Student: The target is a bacterial Hpt domain protein: MNFNEMAETIGLDEQDFREMAELFVSVGVADLDKLREAYANRNCQGVVMSAHSLKGASANLGFNDIYEIARRVEADARAQKLDGAGEAIGELERKLAGISAALGHH

The starting nanobody, numbered sequentially along its chain, is: QVQLVESGGGLVQAGGSLRLSCAASGYTSNTRIFGWFRQAPGKEREGVAAMFVRNGGVLYADSVKGRFTISRDKGKNTVYLQMDSLKPEDTATYYCAAYLSSGDRSSSAQWGQGTQVTVSS

The two are predicted to dock like this:
Amino acid sequence: MNFNEMAETIGLDEQDFREMAELFVSVGVADLDKLREAYANRNCQGVVMSAHSLKGASANLGFNDIYEIARRVEADARAQKLDGAGEAIGELERKLAGISAALGHH
Amino acid sequence: QVQLVESGGGLVQAGGSLRLSCAASGYTSNTRIFGWFRQAPGKEREGVAAMFVRNGGVLYADSVKGRFTISRDKGKNTVYLQMDSLKPEDTATYYCAAYLSSGDRSSSAQWGQGTQVTVSS
Repeated sequence: MNFNEMAETIGLDEQDFREMAELFVSVGVADLDKLREAYANRNCQGVVMSAHSLKGASANLGFNDIYEIARRVEADARAQKLDGAGEAIGELERKLAGISAALGHH
Repeated sequence: QVQLVESGGGLVQAGGSLRLSCAASGYTSNTRIFGWFRQAPGKEREGVAAMFVRNGGVLYADSVKGRFTISRDKGKNTVYLQMDSLKPEDTATYYCAAYLSSGDRSSSAQWGQGTQVTVSS
């Protein structure tokens, strides 16, 4: 994880980027919880809304791998397909944990 | 250089509402993100909400999501934080921040002086 390169891409210095990344992890964990609950309830619209929120947040900070997973989950849920959402939730959880660890949290 | 002045803080009972304002003046065209942060006595400063200027995208800390809303009046160069369903744990000094383009090596977030919010039980 290279926060300096990511910060430069969106026009911030690294310290400012790290402050936004802290907020992003908090937002992302909450969105993932909502996505997990919607998935457990077979709520396709809830999955769409939660994935859309995570997609937007990740795009703004340049977390491209999270963006692509969220985009896929959103698109599938709009087509009423949840087959891959369980695996995607696990992948998103690991990636958010990775960002948190890179910020110095354990 | 941008200058930020917060207002709208005060004393309110739990369950109540306040709207914080952040008036931005000076050169604001290089601002990438507007943010609200808070700091309670003895605690580290924490992010509350952020708005990306480019597309209006917003982020909220989990502790305030669903209760707080960041918004912006572009015509008045003012950023707001609507705070509803306030809890005693929301008691803090609230700061507005503007995160500037890093084109200048010395550029960094600009901060207001803060406004106190106190939520009584």

All structures and binding outcomes here are predictions from modelled interfaces, not measurements.

What does Ile33Leu do in the binder's CDR1?

Tutor: It is predicted to destabilize the complex. Ile33 rests against the target's Met20, and with leucine no reliable binding mode emerges. Both side chains are hydrophobic and equal in size, so the position of the branch may matter.

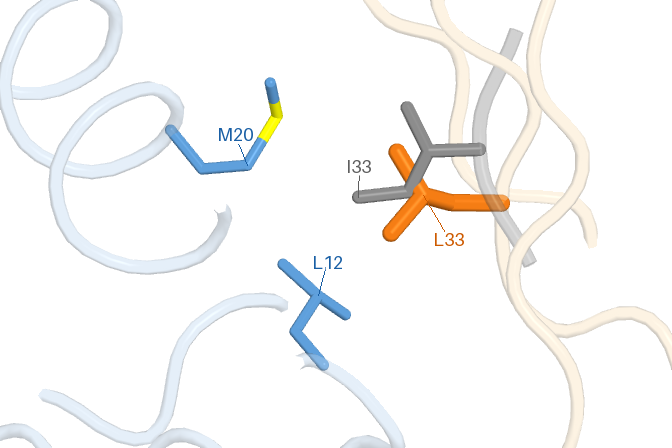
Ile33Leu near target Leu12 and Met20, with the old side chain gray, the new one orange and the target's residues blue. The close-ups each come from a single predicted structure, whose polar contacts are dashed; the text follows the consensus of the predictions, so the two can differ.

Student: What about Phe52Asp, in CDR2?

Tutor: The modelled interface deteriorates sharply. Phe52 lies against target Asn60 and Leu61, whereas the aspartate design has no dependable placement. A short, charged side chain is probably a poor substitute for a ring covering a leucine.

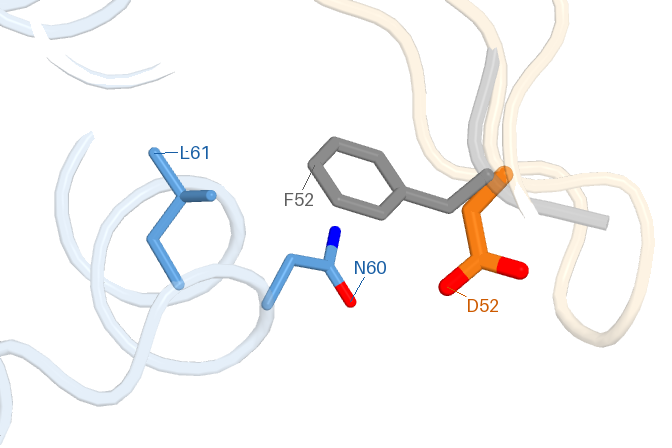
Phe52Asp laid onto the incumbent's pose, beside target Asn60 and Leu61.

Student: And Phe52His?

Tutor: That comes out far behind in the prediction, with no trustworthy pose. Histidine keeps a ring, but a smaller, more polar one, which suggests that the Asn60 and Leu61 patch needs a broad hydrophobic face.

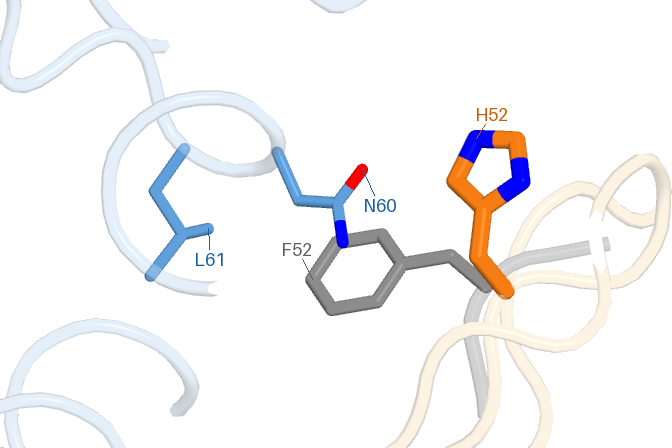
Phe52His laid onto the incumbent's pose, beside target Asn60 and Leu61.

Student: How does Ala50Leu/Tyr99Phe fare, in CDR2 and CDR3?

Tutor: It is expected to enhance affinity and becomes the incumbent. Ala50 only grazes target Met20 and Leu23, while Leu50 nestles against both, plausibly filling a hydrophobic gap. Phe99 gives up tyrosine's hydrogen bond to target Glu19 but stays against Asp16 and Met20. Elsewhere, binder Ser108 gains hydrogen bonds to Asp13 and Asp16. The mutations arrive together, so neither can be credited alone.

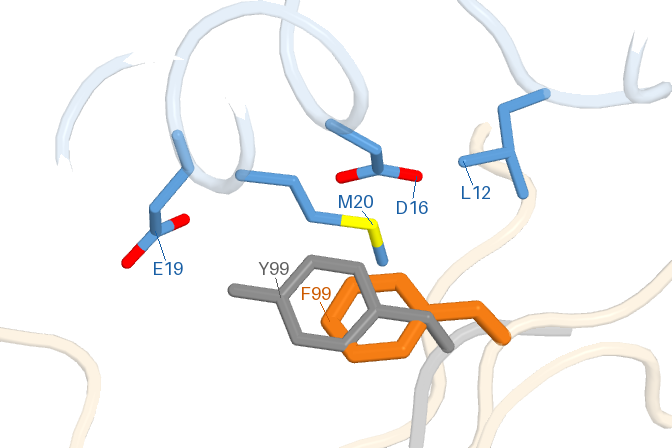
Tyr99Phe among target Leu12, Asp16, Glu19 and Met20.

Student: With those in place, what does Ser106Phe do in CDR3?

Tutor: It is predicted to destabilize the complex severely. Ser106 just brushes Asp13 in the target's loop, and the phenylalanine design finds no convincing pose. A bulky ring may crowd this acidic edge or disturb CDR3.

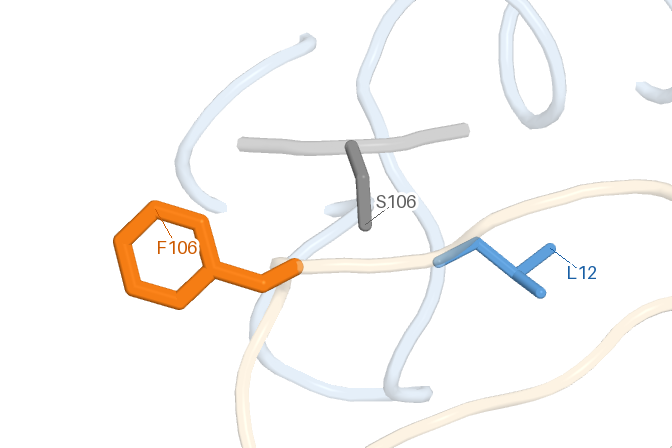
Ser106Phe laid onto the incumbent's pose, near target Leu12.

Student: What happens with Phe99Leu/Ser108Trp, both in CDR3?

Tutor: Affinity is expected to fall steeply. In the incumbent, Phe99 covers target Asp16 and Met20, while Ser108 touches Leu12 and hydrogen-bonds to Asp13 and Asp16. The new design cannot be placed reliably. Losing the ring at 99 or forcing bulk into 108 could each be responsible.

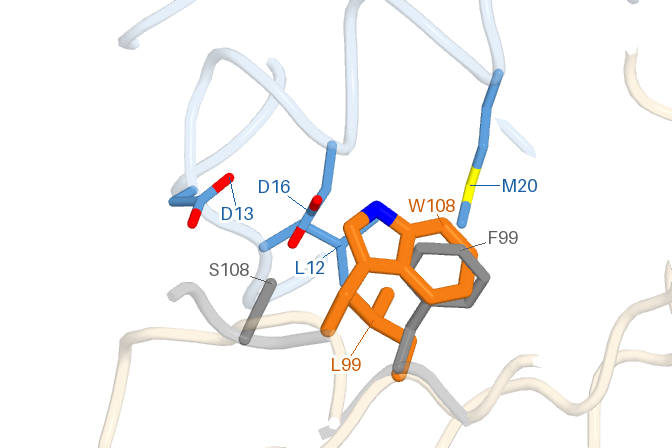
Phe99Leu/Ser108Trp laid onto the incumbent's pose, with target Leu12, Asp13, Asp16 and Met20.

Student: And Asn55Gly, in CDR2?

Tutor: The modelled interface deteriorates. Asn55 hydrogen-bonds to target Asn60, while glycine makes no lasting contact. Binder Ser108 also loses its recently gained bonds to Asp13 and Asp16, so the effect may spread beyond CDR2.

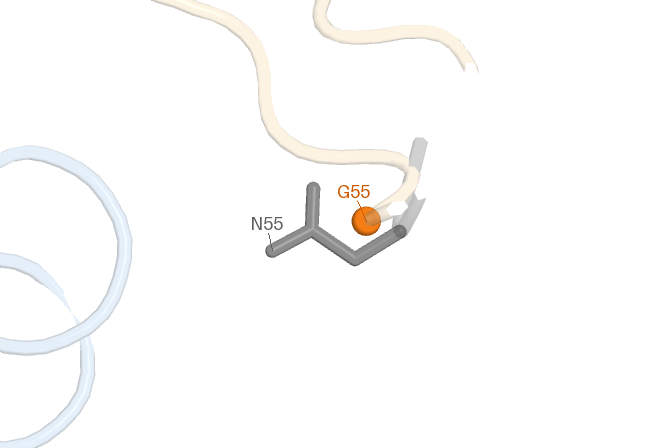
Asn55Gly with the old binder laid onto the new pose and no target residue close enough to draw.

Student: What of Ser102Arg/Ser108Gly, in CDR3?

Tutor: This pair comes out ahead in the prediction and is carried forward. Arg102 keeps serine's backbone-to-backbone hydrogen bond with target Gly11, adds bonds to Asn4 and the Leu12 backbone, and lies along Glu8, Gly11 and Leu12. Gly108 retains only a backbone bond to Asp13, while binder Arg32 regains contact with Leu12. Arginine's reach and positive charge plausibly suit this acidic region, though its share cannot be separated from glycine's.

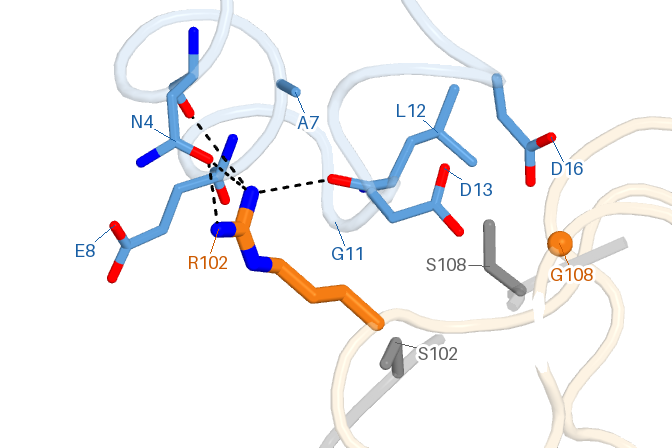
Ser102Arg/Ser108Gly with target Asn4, Glu8, Gly11, Leu12, Asp13 and Asp16.

Student: How does Leu59His do, in CDR2?

Tutor: It is predicted to destabilize the complex greatly. Leu59 sits against target Leu23, Val27 and Ala57, and histidine leaves the pose uncertain. Those side chains are all nonpolar, so a buried histidine would probably lack hydrogen-bond partners.

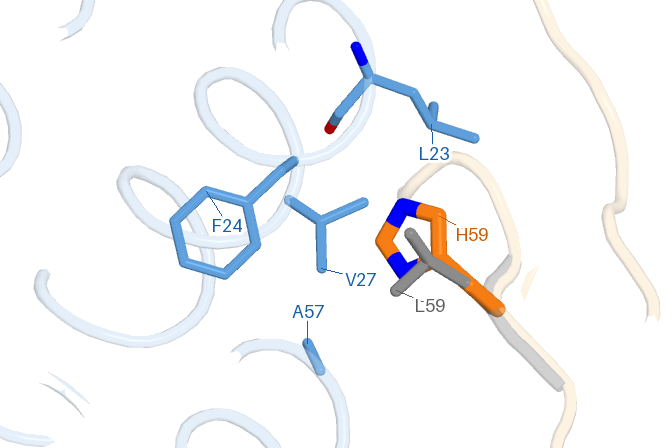
Leu59His laid onto the incumbent's pose, among target Leu23, Phe24, Val27 and Ala57.

Student: And Phe52Tyr/Ser101Arg, in CDR2 and CDR3?

Tutor: That design comes out behind in the prediction. Tyr52 meets target Asn60 and Leu61 as phenylalanine does, and Arg101, like serine, only skims Gly11. The contacts do not explain the loss or show which mutation causes it.

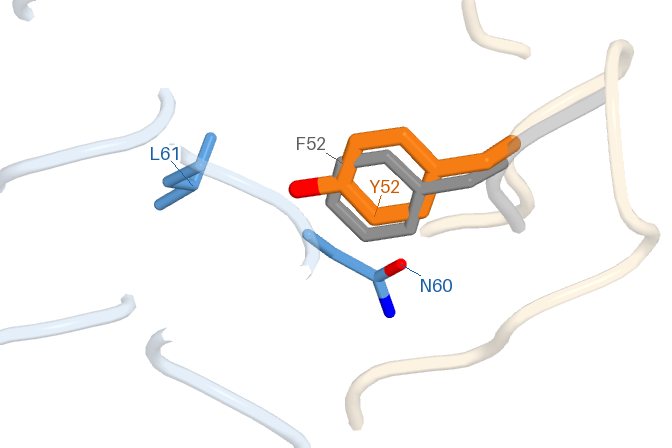
Phe52Tyr beside target Asn60 and Leu61.

Student: What does Ile33Lys/Arg102His do, in CDR1 and CDR3?

Tutor: The modelled interface deteriorates badly, and no credible pose remains. Lysine brings a charge where Ile33 meets target Met20, and histidine lacks the reach with which Arg102 spans Asn4 to Leu12. Either could be costly.

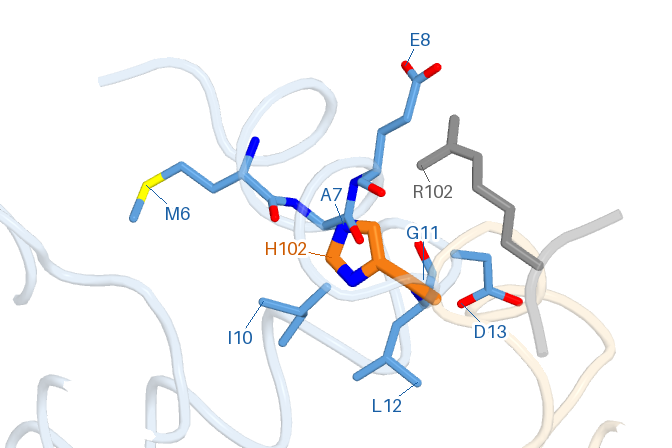
Arg102His laid onto the incumbent's pose, near target Ala7, Glu8, Gly11 and Leu12.

Student: How about Val58Thr/Ala109Leu, in CDR2 and CDR3?

Tutor: It is expected to reduce affinity greatly. Val58's faint contact with target Asn60 fades with threonine. Leu109 keeps alanine's backbone hydrogen bond to Asp16 and also presses against that residue, while binder Arg32 loses Leu12. A greasy side chain may suit an aspartate poorly, but these modest changes do not readily explain so large a drop.

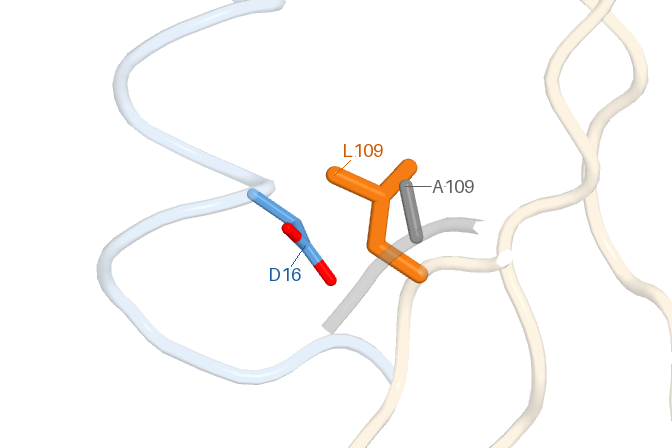
Ala109Leu beside target Asp16.

Student: And Ile33Ala/Phe99Trp, in CDR1 and CDR3?

Tutor: It comes out far behind in the prediction. Ala33 hardly reaches target Met20, which isoleucine contacts well. Trp99 keeps Asp16 and Met20 and adds a hydrogen bond to Asp16, but binder Arg102 loses its bonds to Asn4 and the Leu12 backbone. A gap at 33 or a CDR3 shifted by the larger ring might outweigh the new bond.

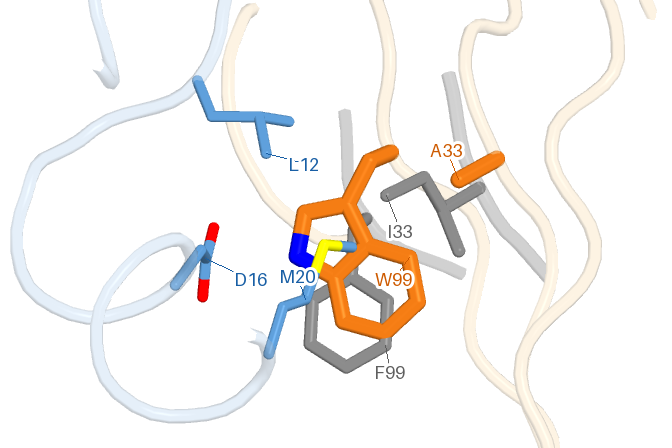
Ile33Ala/Phe99Trp with target Leu12, Asp16 and Met20.

Student: What does Ile33Lys do by itself?

Tutor: It is predicted to destabilize the complex severely. Isoleucine's contact with target Met20 gives way to an unresolved pose, probably because a flexible, charged chain fits this hydrophobic spot badly. Lysine alone could therefore account for the result of Ile33Lys/Arg102His, leaving histidine's effect unknown.

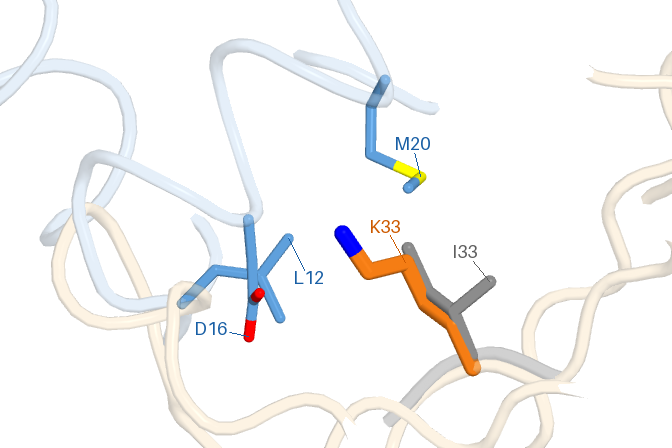
Ile33Lys laid onto the incumbent's pose, near target Leu12, Asp16 and Met20.

Student: And Ser101Ile, in CDR3?

Tutor: The modelled interface deteriorates. Serine's light touch on target Gly11 becomes an equally light one on Ile10. Meanwhile binder Arg32 loses Leu12, and Arg102 loses its bonds to Asn4 and the Leu12 backbone. A larger side chain at 101 may nudge its neighbours out of position.

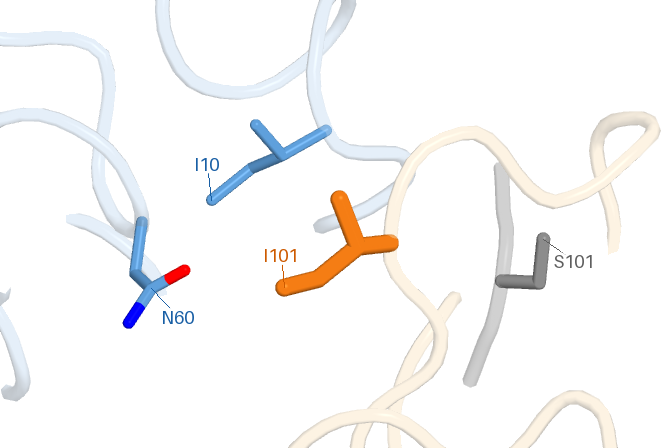
Ser101Ile with the old binder laid onto the new pose, near target Ile10 and Asn60.

Student: What about Arg32Leu, in CDR1?

Tutor: It is predicted to stabilize the complex, giving a new incumbent. Arg32 leans on target Leu12 without forming a salt bridge, while Leu32 lies against both Gly11 and Leu12. A compact nonpolar side chain seems a better match for this part of the loop.

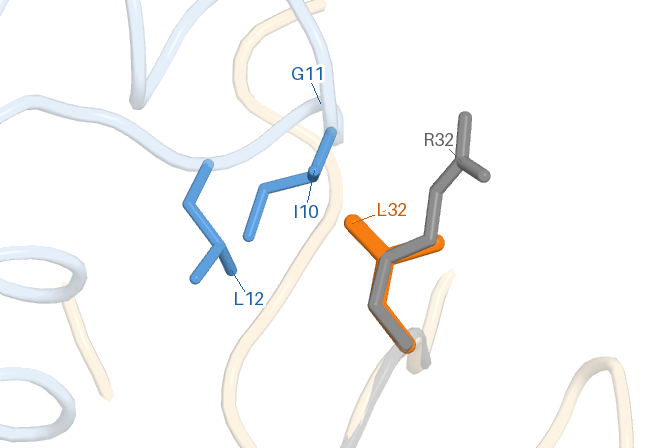
Arg32Leu beside target Ile10, Gly11 and Leu12.

Student: And Leu100Pro, in CDR3?

Tutor: The modelled interface improves, and the proline is kept. Both residues make only glancing contact with target Gly11, Leu12 and Asp16, so contacts do not explain the gain. Proline restricts the backbone and might hold CDR3 in a suitable shape.

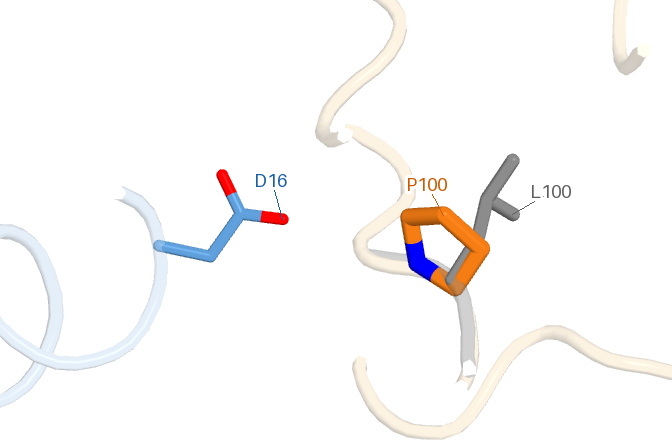
Leu100Pro near target Asp16.

Student: Which design is best overall?

Tutor: The one carrying Arg32Leu/Ala50Leu/Tyr99Phe/Leu100Pro/Ser102Arg/Ser108Gly. It comes out far ahead of the start in the prediction, with a confidently modelled interface.

Its sequence is: QVQLVESGGGLVQAGGSLRLSCAASGYTSNTLIFGWFRQAPGKEREGVALMFVRNGGVLYADSVKGRFTISRDKGKNTVYLQMDSLKPEDTATYYCAAFPSRGDRSSGAQWGQGTQVTVSS

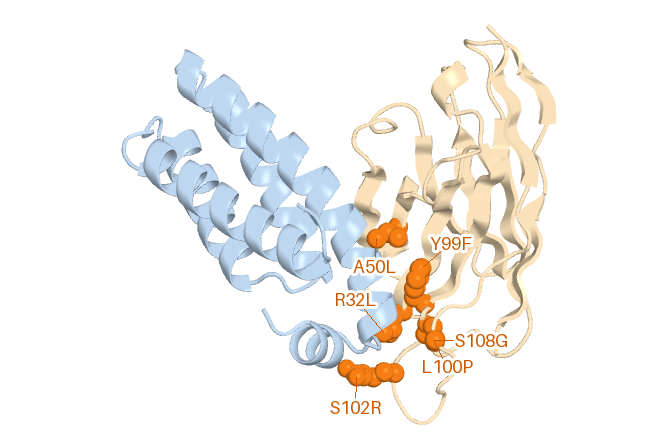
The final complex, with the target pale blue, the binder pale orange and side chains that differ from the start as orange spheres.

Student: So what does this target want from a binder?

Tutor: The predictions favor a closely fitted hydrophobic centre on the target's helices. Binder Ile33, Leu50 and Phe99 surround target Met20, Leu59 covers Leu23, Val27 and Ala57, and Phe52 lies against Asn60 and Leu61. At the target's loop, they favor nonpolar Leu32 against Gly11 and Leu12, and long, hydrogen-bonding Arg102 reaching to Asn4, supported by Pro100 and a small residue at 108.

Around the edge, binder Ala109 offers its backbone to Asp16, and framework residues Arg45, Asp62 and Lys65 form salt bridges with target Glu19, Lys34 and Asp31, respectively, although those framework positions are never varied. Asn55 is favored over glycine, though its bond to Asn60 is not seen in the final model.

The predictions argue against charged or polar replacements at binder positions 33, 52 and 59, against even leucine at 33, and against bulk at 101 and 106. Large side chains at 108 and 109, and leucine or tryptophan at 99, are also suspect, but that evidence comes only from paired mutations.